Scientist: A glutamate sits beside a run of helical hydrophobic residues on our target, the Triticum transcription factor MYB21: MARMMCGRAGEPAVRKGPWTLEEDLILVGYISHHGEGSWDNLARSAGLNRNGKSCRLRWLNYLRPGLRRGSISPEEDMVIRELHSRLGNKWAEIAKHLPGRTDNEVKNYWRTRAKR

The starting antibody Fv is: VH: EVQLVESGPALVKPTQTLTLTCSFSGFSVSTSGIFVSWIRQPPGKALEWLALIPARGTNIYITYSSSLKTRLTISKDTSKSQVVLTMTNMDPVDTATYYCARTIVVPIPLELALDLWGRGTLVTVSS VL: QPVLTQPPSASGTPGQRVTISCSGSSSNIGRYGVSWYQQVPGTAPKLLIYGDNKRPSGVPDRFSGSKSATSASLAISGLQSEDEADYYCAALDFSVSPTLVFGGGTKLTVL

Backbone model:
Amino acid sequence: MARMMCGRAGEPAVRKGPWTLEEDLILVGYISHHGEGSWDNLARSAGLNRNGKSCRLRWLNYLRPGLRRGSISPEEDMVIRELHSRLGNKWAEIAKHLPGRTDNEVKNYWRTRAKR
Amino acid sequence: EVQLVESGPALVKPTQTLTLTCSFSGFSVSTSGIFVSWIRQPPGKALEWLALIPARGTNIYITYSSSLKTRLTISKDTSKSQVVLTMTNMDPVDTATYYCARTIVVPIPLELALDLWGRGTLVTVSS
Amino acid sequence: QPVLTQPPSASGTPGQRVTISCSGSSSNIGRYGVSWYQQVPGTAPKLLIYGDNKRPSGVPDRFSGSKSATSASLAISGLQSEDEADYYCAALDFSVSPTLVFGGGTKLTVL
């Protein structure tokens, strides 16, 4: 996954604060037309006053289709345990096998489950 | 072969709640969110947008027409590929053809483009 | 007053070029993309133009769109009898709350 920058050094300060519906729509619309591609180009090309890290985190954690709500299921737990035994702490790689889960969710789940 | 089909009652009495269902299929773009809008058109009058909801996934994008916001509720059943609109306290002025439409977000400049429409369903409000 | 204003009617003869205007403001047309819809009487609307000037697949190139800071225009060249329809512009307006706004519509008559 490419890192993106919604704003640039030397420009007016990037917007901070909660993402608005307008910003969310711009981001999802740009990705649906151009793919996730280069995050560095996404924000500038889409006209968002956000840095690339903010765009990536908003997409990955809140906007992408298929995000799930709720606790890790027993089936998901089995996948996490198996993949962690093979991949270690590669949370992004593990999350690719769990539709609707973010790498932060998988990491937090693992950390809170002291025993396996 | 994307399709949208509206269903619901043809007649509603004043003060009743209208429930309309939009059934959709063939949305094969797996990497991007697809949205559904509801639009109405009173006989001989202009189009009026009512509500927006993502067809699948997060509900963060649910939005209503500001003038009708207190009367409208939109929801979805992703297992059935359906979107449901309810409108409370119906009045004869709400008589209209109601459409659902696939809605594409165009990013530059930002736009909601309604690229595929259902055929519409006429709802008449009378006593 | 409507947020987006269109003339209620327009007319032309076959082969002519006709334009339909859509007047708005810098907070809608000046900021957001404009789409145009064709509605043949008794049928559902059909997207003709999106992104101010882009045609979806299947829309002839004789349909074109343009805009300025506060207004948009749909042009139909080589007018044909099947172009007789109602035409609506649309744009977002976020000035009060998020809203997709349609113009009042223009009835095009082919003489």
């Amino acid at each position: 996954m490419a890192r993106m920058m919604c704003g640039r050094a030397g420009e007016p300060a990037v917007r901070k604060g909660p993402w608005t519906l307008e910003e969310d729509l711009i981001l999802v619309g740009y990705i649906s037309h151009h793919g996730e591609g280069s995050w560095d180009n996404l924000a500038r090309s889409a006209g968002l006053n956000r840095n690339g890290k903010s765009c990536r985190l908003r997409w990955l954690n809140y906007l992408r289709p298929g995000l799930r709500r709720g606790s890790i299921s027993p089936e998901e737990d089995m996948v996490i345990r198996e993949l962690h035994s093979r991949l270690g702490n590669k949370w992004a790689e593990i999350a690719k096998h769990l539709p609707g889960r973010t790498d932060n969710e998988v990491k937090n789940y693992w950390r809170t489950r002291a025993k396996r | 072969e994307v399709q949208l089909v509206e269903s619901g009652p043809a007649l509603v009495k004043p003060t009743q709640t209208l429930t309309l269902t939009c059934s959709f299929s063939g949305f094969s773009v797996s990497t991007s969110g697809i949205f559904v809008s509801w639009i109405r058109q009173p006989p001989g009058k202009a189009l009026e947008w009512l509500a927006l909801i993502p067809a699948r996934g997060t509900n963060i994008y649910i939005t209503y027409s500001s003038s009708l916001k207190t009367r409208l509720t939109i929801s979805k059943d992703t297992s059935k590929s359906q979107v449901v609109l309810t409108m409370t306290n119906m009045d004869p002025v709400d008589t209209a053809t109601y459409y659902c439409a696939r809605t594409i977000v165009v990013p530059i400049p930002l736009e909601l483009a309604l690229d595929l429409w259902g055929r519409g369903t006429l709802v008449t409000v009378s006593s | 007053q409507p947020v987006l204003t269109q003339p209620p009617s327009a007319s032309g003869t076959p082969g002519q070029r006709v334009t339909i205007s859509c007047s708005g403001s810098s907070s809608n047309i000046g900021r957001y993309g404009v789409s145009w819809y064709q509605q043949v009487p008794g049928t559902a609307p059909k997207l003709l133009i999106y992104g101010d000037n882009k045609r979806p697949s299947g829309v002839p190139d004789r349909f074109s769109g343009s805009k300025s800071a506060t207004s948009a225009s749909l042009a139909i060249s080589g007018l044909q009898s099947e172009d007789e329809a109602d035409y609506y512009c649309a744009a977002l307006d976020f000035s009060v709350s998020p809203t997709l706004v349609f113009g009042g519509g223009t009835k095009l008559t082919v003489l």

H: and L: mark its heavy and light chains, each numbered sequentially; target residues have no prefix. What holds that glutamate?

Colleague: All structures and outcomes here come from prediction, with no binding measured. E22 forms a salt bridge with L:R31 and a hydrogen bond with L:Y32. CDR-H3 covers L25, I26, G29 and Y30, while H:Y61 in CDR-H2 rests against L21, D24, V28 and L63.

Scientist: With that as the reference, what about P to M at position H:107, I to T at H:108 and R to H at L:31?

Colleague: The variant is predicted to be neutral. H:M107 trades Y30 and H33 for I26, H:T108 leaves Y30 and A46, and L:H31 only grazes E22. New packing between H:L112 and L25 may compensate.

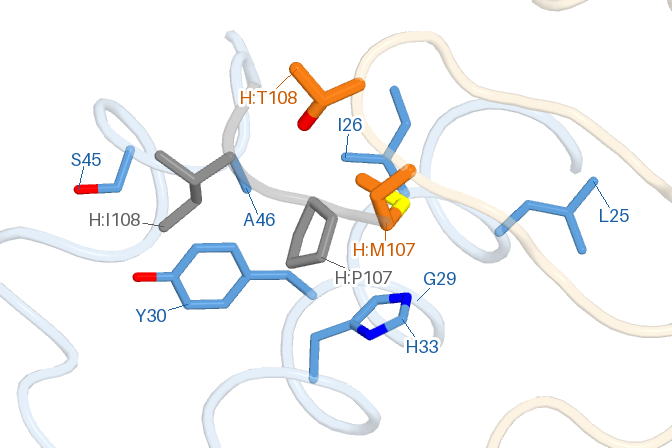
Substitutions at H:107 and H:108 near I26, Y30 and A46, with old side chains gray, new ones orange and target residues blue. These views use one predicted model apiece and draw its polar contacts as dashes; the description keeps to bonds found in a majority of the models.

Scientist: V to L at H:29, S to G at H:32 and I to H at H:108?

Colleague: Affinity is expected to stay similar. Both CDR-H1 positions remain peripheral, brushing P65, while H:H108 keeps A46 but loses Y30.

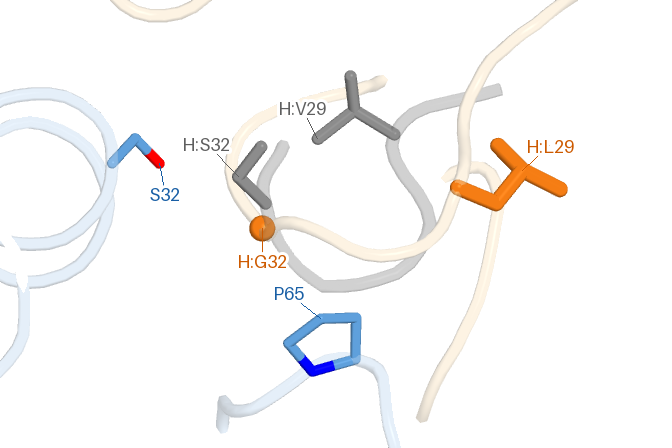
Leucine at H:29 and glycine at H:32, with target S32 and P65.

Scientist: V to N at H:105, P to T at H:107 and I to A at H:108?

Colleague: This is predicted to bind worse, with no reliable placement on the target. The original residues cover L25, G29, Y30 and A46, and more polar or smaller replacements plausibly suit that greasy surface less well.

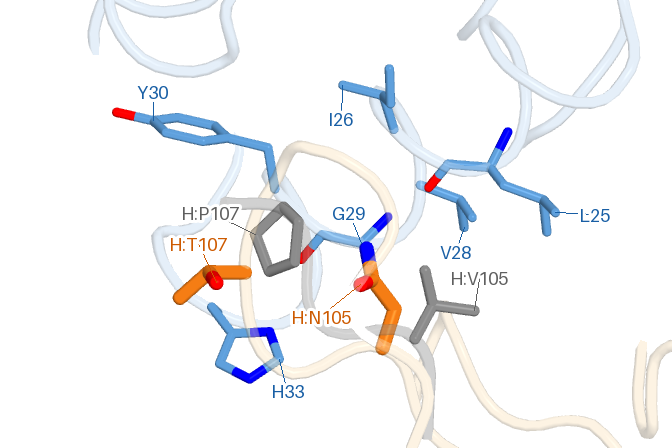
Asparagine at H:105 and threonine at H:107, overlaid on the reference pose near L25, G29 and Y30.

Scientist: Y to F at H:61, I to L at H:104 and R to A at L:31?

Colleague: These are computed to be unfavorable, and the binding geometry becomes uncertain. Alanine cannot reproduce the salt bridge to E22, and phenylalanine drops a hydroxyl from the ring beside D24. Either could matter; H:I104 has no stable target contact to lose.

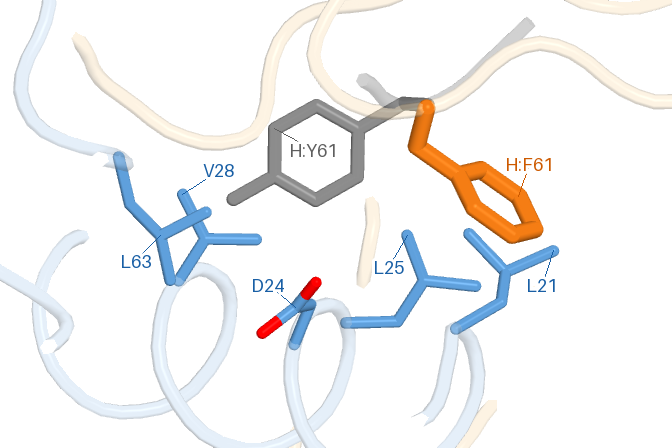
Phenylalanine at H:61, overlaid on the reference pose near L21, D24 and L63.

Scientist: P to L at H:107, R to A at L:31 and Y to K at L:32?

Colleague: That combination is expected to reduce affinity, and it docks ambiguously. Both polar partners of E22 are replaced, and the new lysine may be a poor stand-in for a ring that also provides packing.

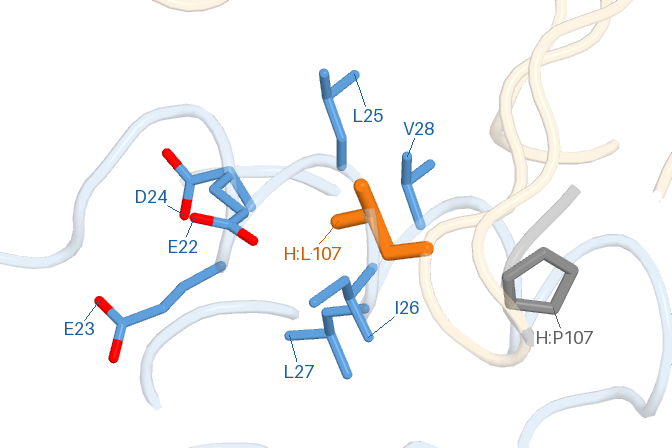
Leucine at H:107, overlaid on the reference pose near L25 and I26.

Scientist: V to F at H:105, L to F at H:110 and Y to N at L:32?

Colleague: The prediction is deleterious, without a dependable pose. Aromatic rings might crowd L25, which both original heavy-chain residues touch, and asparagine may be too short to reach E22.

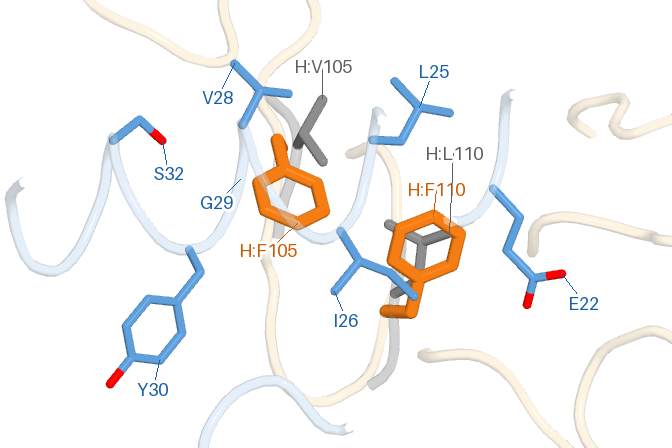
Phenylalanines at H:105 and H:110, overlaid on the reference pose near L25, I26 and G29.

Scientist: F to Y at H:35, Y to R at L:32 and P to S at L:98?

Colleague: The variant is predicted to bind worse, with its position unresolved. The substitutions add polarity where the reference packs against L25, E22 and L21, respectively. A positive charge near E22 seems insufficient to offset that.

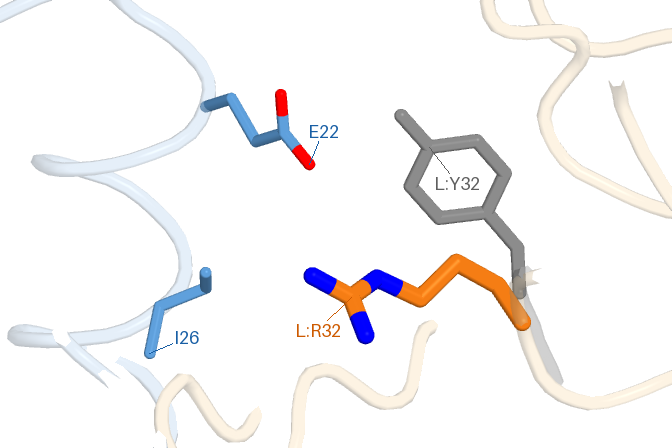
Arginine at L:32, overlaid on the reference pose near E22 and I26.

Scientist: S to G at H:32, R to M at H:56 and R to K at L:31?

Colleague: This is predicted to bind far better and becomes the reference. L:K31 preserves the E22 salt bridge, H:G32 stays peripheral, and H:M56 skims P65, where arginine had no lasting contact. H:T58 and H:Y61 gain hydrogen bonds to the backbones of Y62 and L63. Removing a charge may let CDR-H2 settle beside this arginine-rich stretch, though no substitution is isolated.

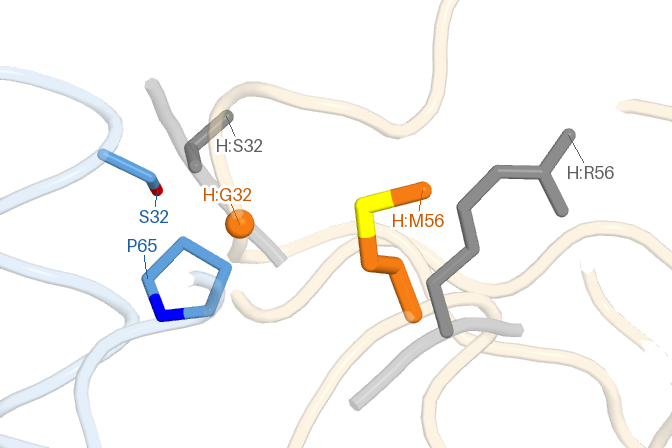
Glycine at H:32 and methionine at H:56, with target S32 and P65.

Scientist: P to M at H:54, P to A at H:107 and I to P at H:108?

Colleague: Together they are expected to enhance affinity, so they are carried forward. The pose shifts: H:M54 now reaches L25, and H:M56 lies against L25 and V28. H:A107 trades Y30 and H33 for I26, while H:P108 retains Y30 and A46. H:T58 loses its bond to Y62, but H:G57 gains a backbone-to-backbone hydrogen bond with L63. Fuller burial of L25 is a plausible explanation.

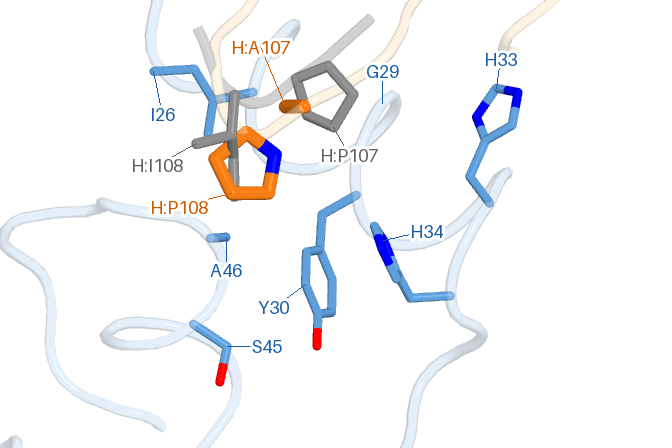
Alanine at H:107 and proline at H:108 near I26, Y30 and A46.

Scientist: F to Y at H:35, and V to L at both H:105 and H:106?

Colleague: These are predicted to be neutral, so the reference stands. The leucines keep the valines' partners: L25, V28 and G29 for H:105, and H33 for H:106. H:Y35 leaves L25 and H:T58 leaves R69, at little apparent net cost.

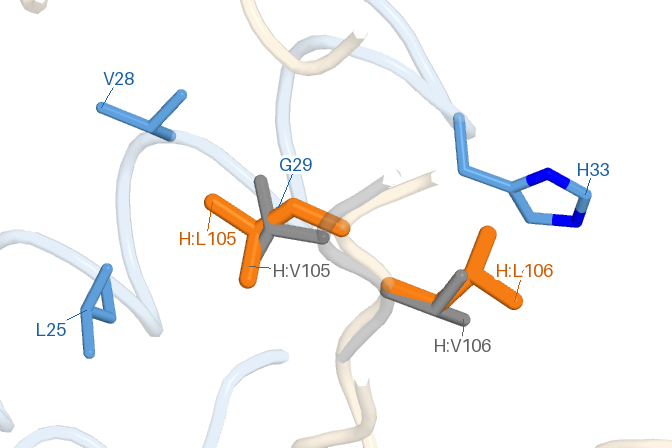
Leucines at H:105 and H:106 near L25, V28 and H33.

Scientist: F to I at H:35, L to N at H:110 and F to Y at L:94?

Colleague: Affinity is expected to fall sharply, and no trustworthy complex emerges. Asparagine puts a polar amide where leucine covers L25 and I26, a likely penalty. The other substitutions alter packing partners of L25 and E22, so they may contribute.

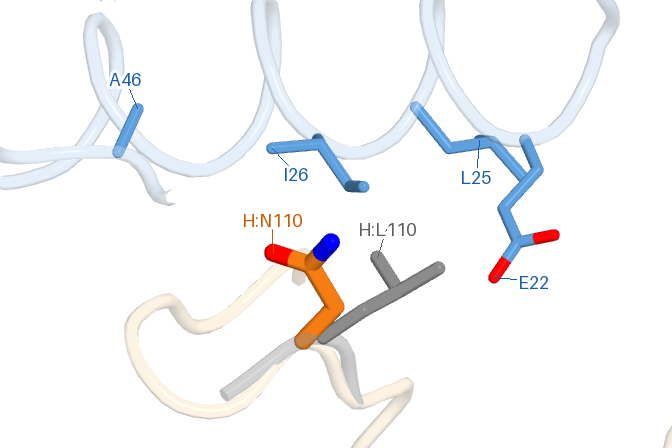
Asparagine at H:110, overlaid on the reference pose near L25 and I26.

Scientist: T to S at H:58, V to S at H:106 and T to S at L:99?

Colleague: The set is predicted to be beneficial and becomes the reference. H:S58 still lies against L67 and R69 but loses a backbone hydrogen bond with R69. H:S106 leaves H33, and L:99 stays clear of the target. These contacts don't explain the gain.

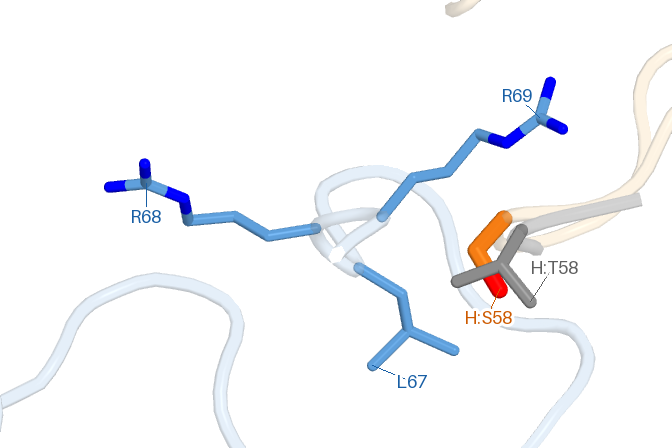
Serine at H:58 beside L67, R68 and R69.

Scientist: G to S at H:57, L to P at H:110 and Y to G at L:32?

Colleague: This is computed to be strongly unfavorable, with no well-defined pose. Serine could distort the backbone that bonds to L63, proline may bend CDR-H3 away from L25 and I26, and glycine removes the ring and hydroxyl that meet E22.

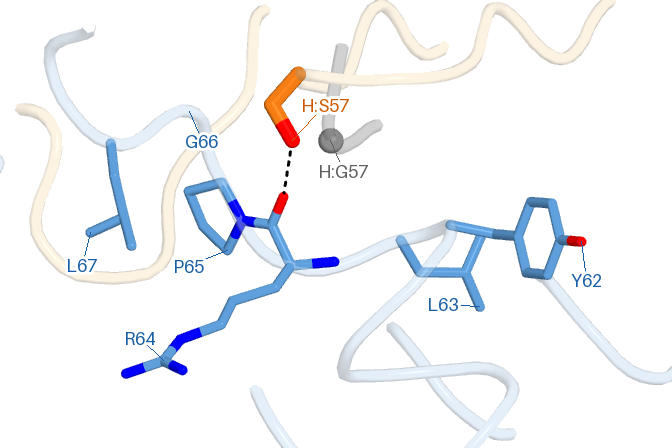
Serine at H:57 near Y62, L63 and R64.

Scientist: G to Y at H:33, S to E at H:58 and Y to M at H:61?

Colleague: The variant is predicted to bind worse. H:Y33 gains packing against V28, W59 and P65, but H:E58 loses L67 and touches R69 without a salt bridge. H:M61 trades L21 for D24, H:M54 leaves L21, and H:F35 and H:M56 leave L25. Uncovering those leucines probably outweighs the additions.

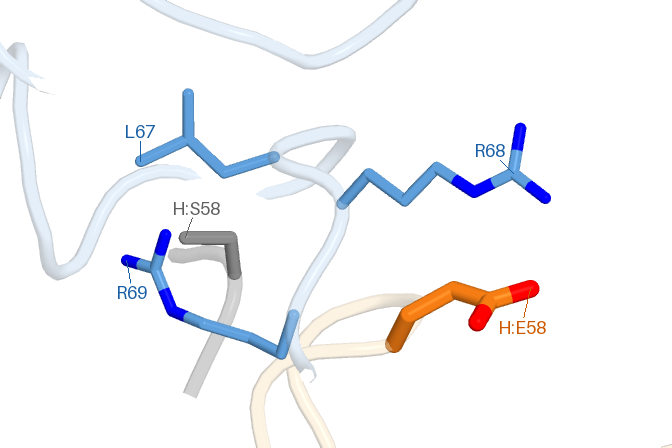
Glutamate at H:58 near L67 and R69, with the reference overlaid on the new pose.

Scientist: Which design comes out best?

Colleague: The reference that acquired the three serines. It is predicted to bind far better than the start, with moderate confidence in its interface: VH: EVQLVESGPALVKPTQTLTLTCSFSGFSVSTGGIFVSWIRQPPGKALEWLALIMAMGSNIYITYSSSLKTRLTISKDTSKSQVVLTMTNMDPVDTATYYCARTIVSAPPLELALDLWGRGTLVTVSS VL: QPVLTQPPSASGTPGQRVTISCSGSSSNIGKYGVSWYQQVPGTAPKLLIYGDNKRPSGVPDRFSGSKSATSASLAISGLQSEDEADYYCAALDFSVSPSLVFGGGTKLTVL

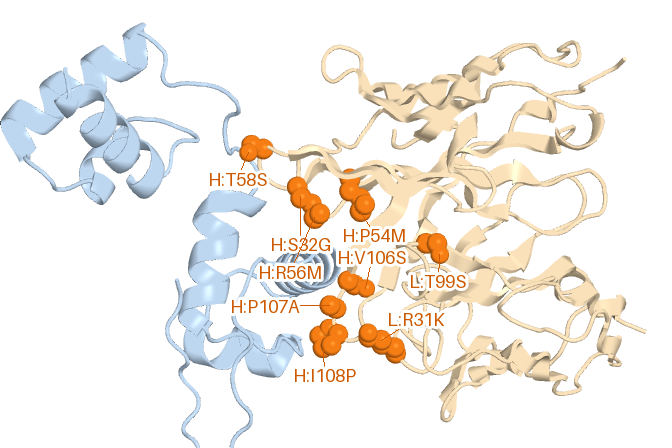
The final complex, with the target pale blue, the binder pale orange and side chains differing from the start as orange spheres.

Scientist: What does this target want from a binder?

Colleague: The predictions favor hydrophobic cover for L21, L25, I26 and V28: methionines at H:54 and H:56, valine or leucine at H:105 and leucine at H:110, supported by H:F35, H:Y61 and L:P98. Compact H:A107 and H:P108 suit the surface from I26 to Y30 and A46. At E22, they favor a positive residue at L:31, with L:Y32 and L:F94 alongside. Glycine at H:57 and serine at H:58 suit the stretch from L63 to R69.

Although substitutions always come in groups, the pattern argues against polar residues at H:105 or H:110, alanine at L:31, replacing L:Y32, and gaining peripheral contacts at the expense of L21 and L25.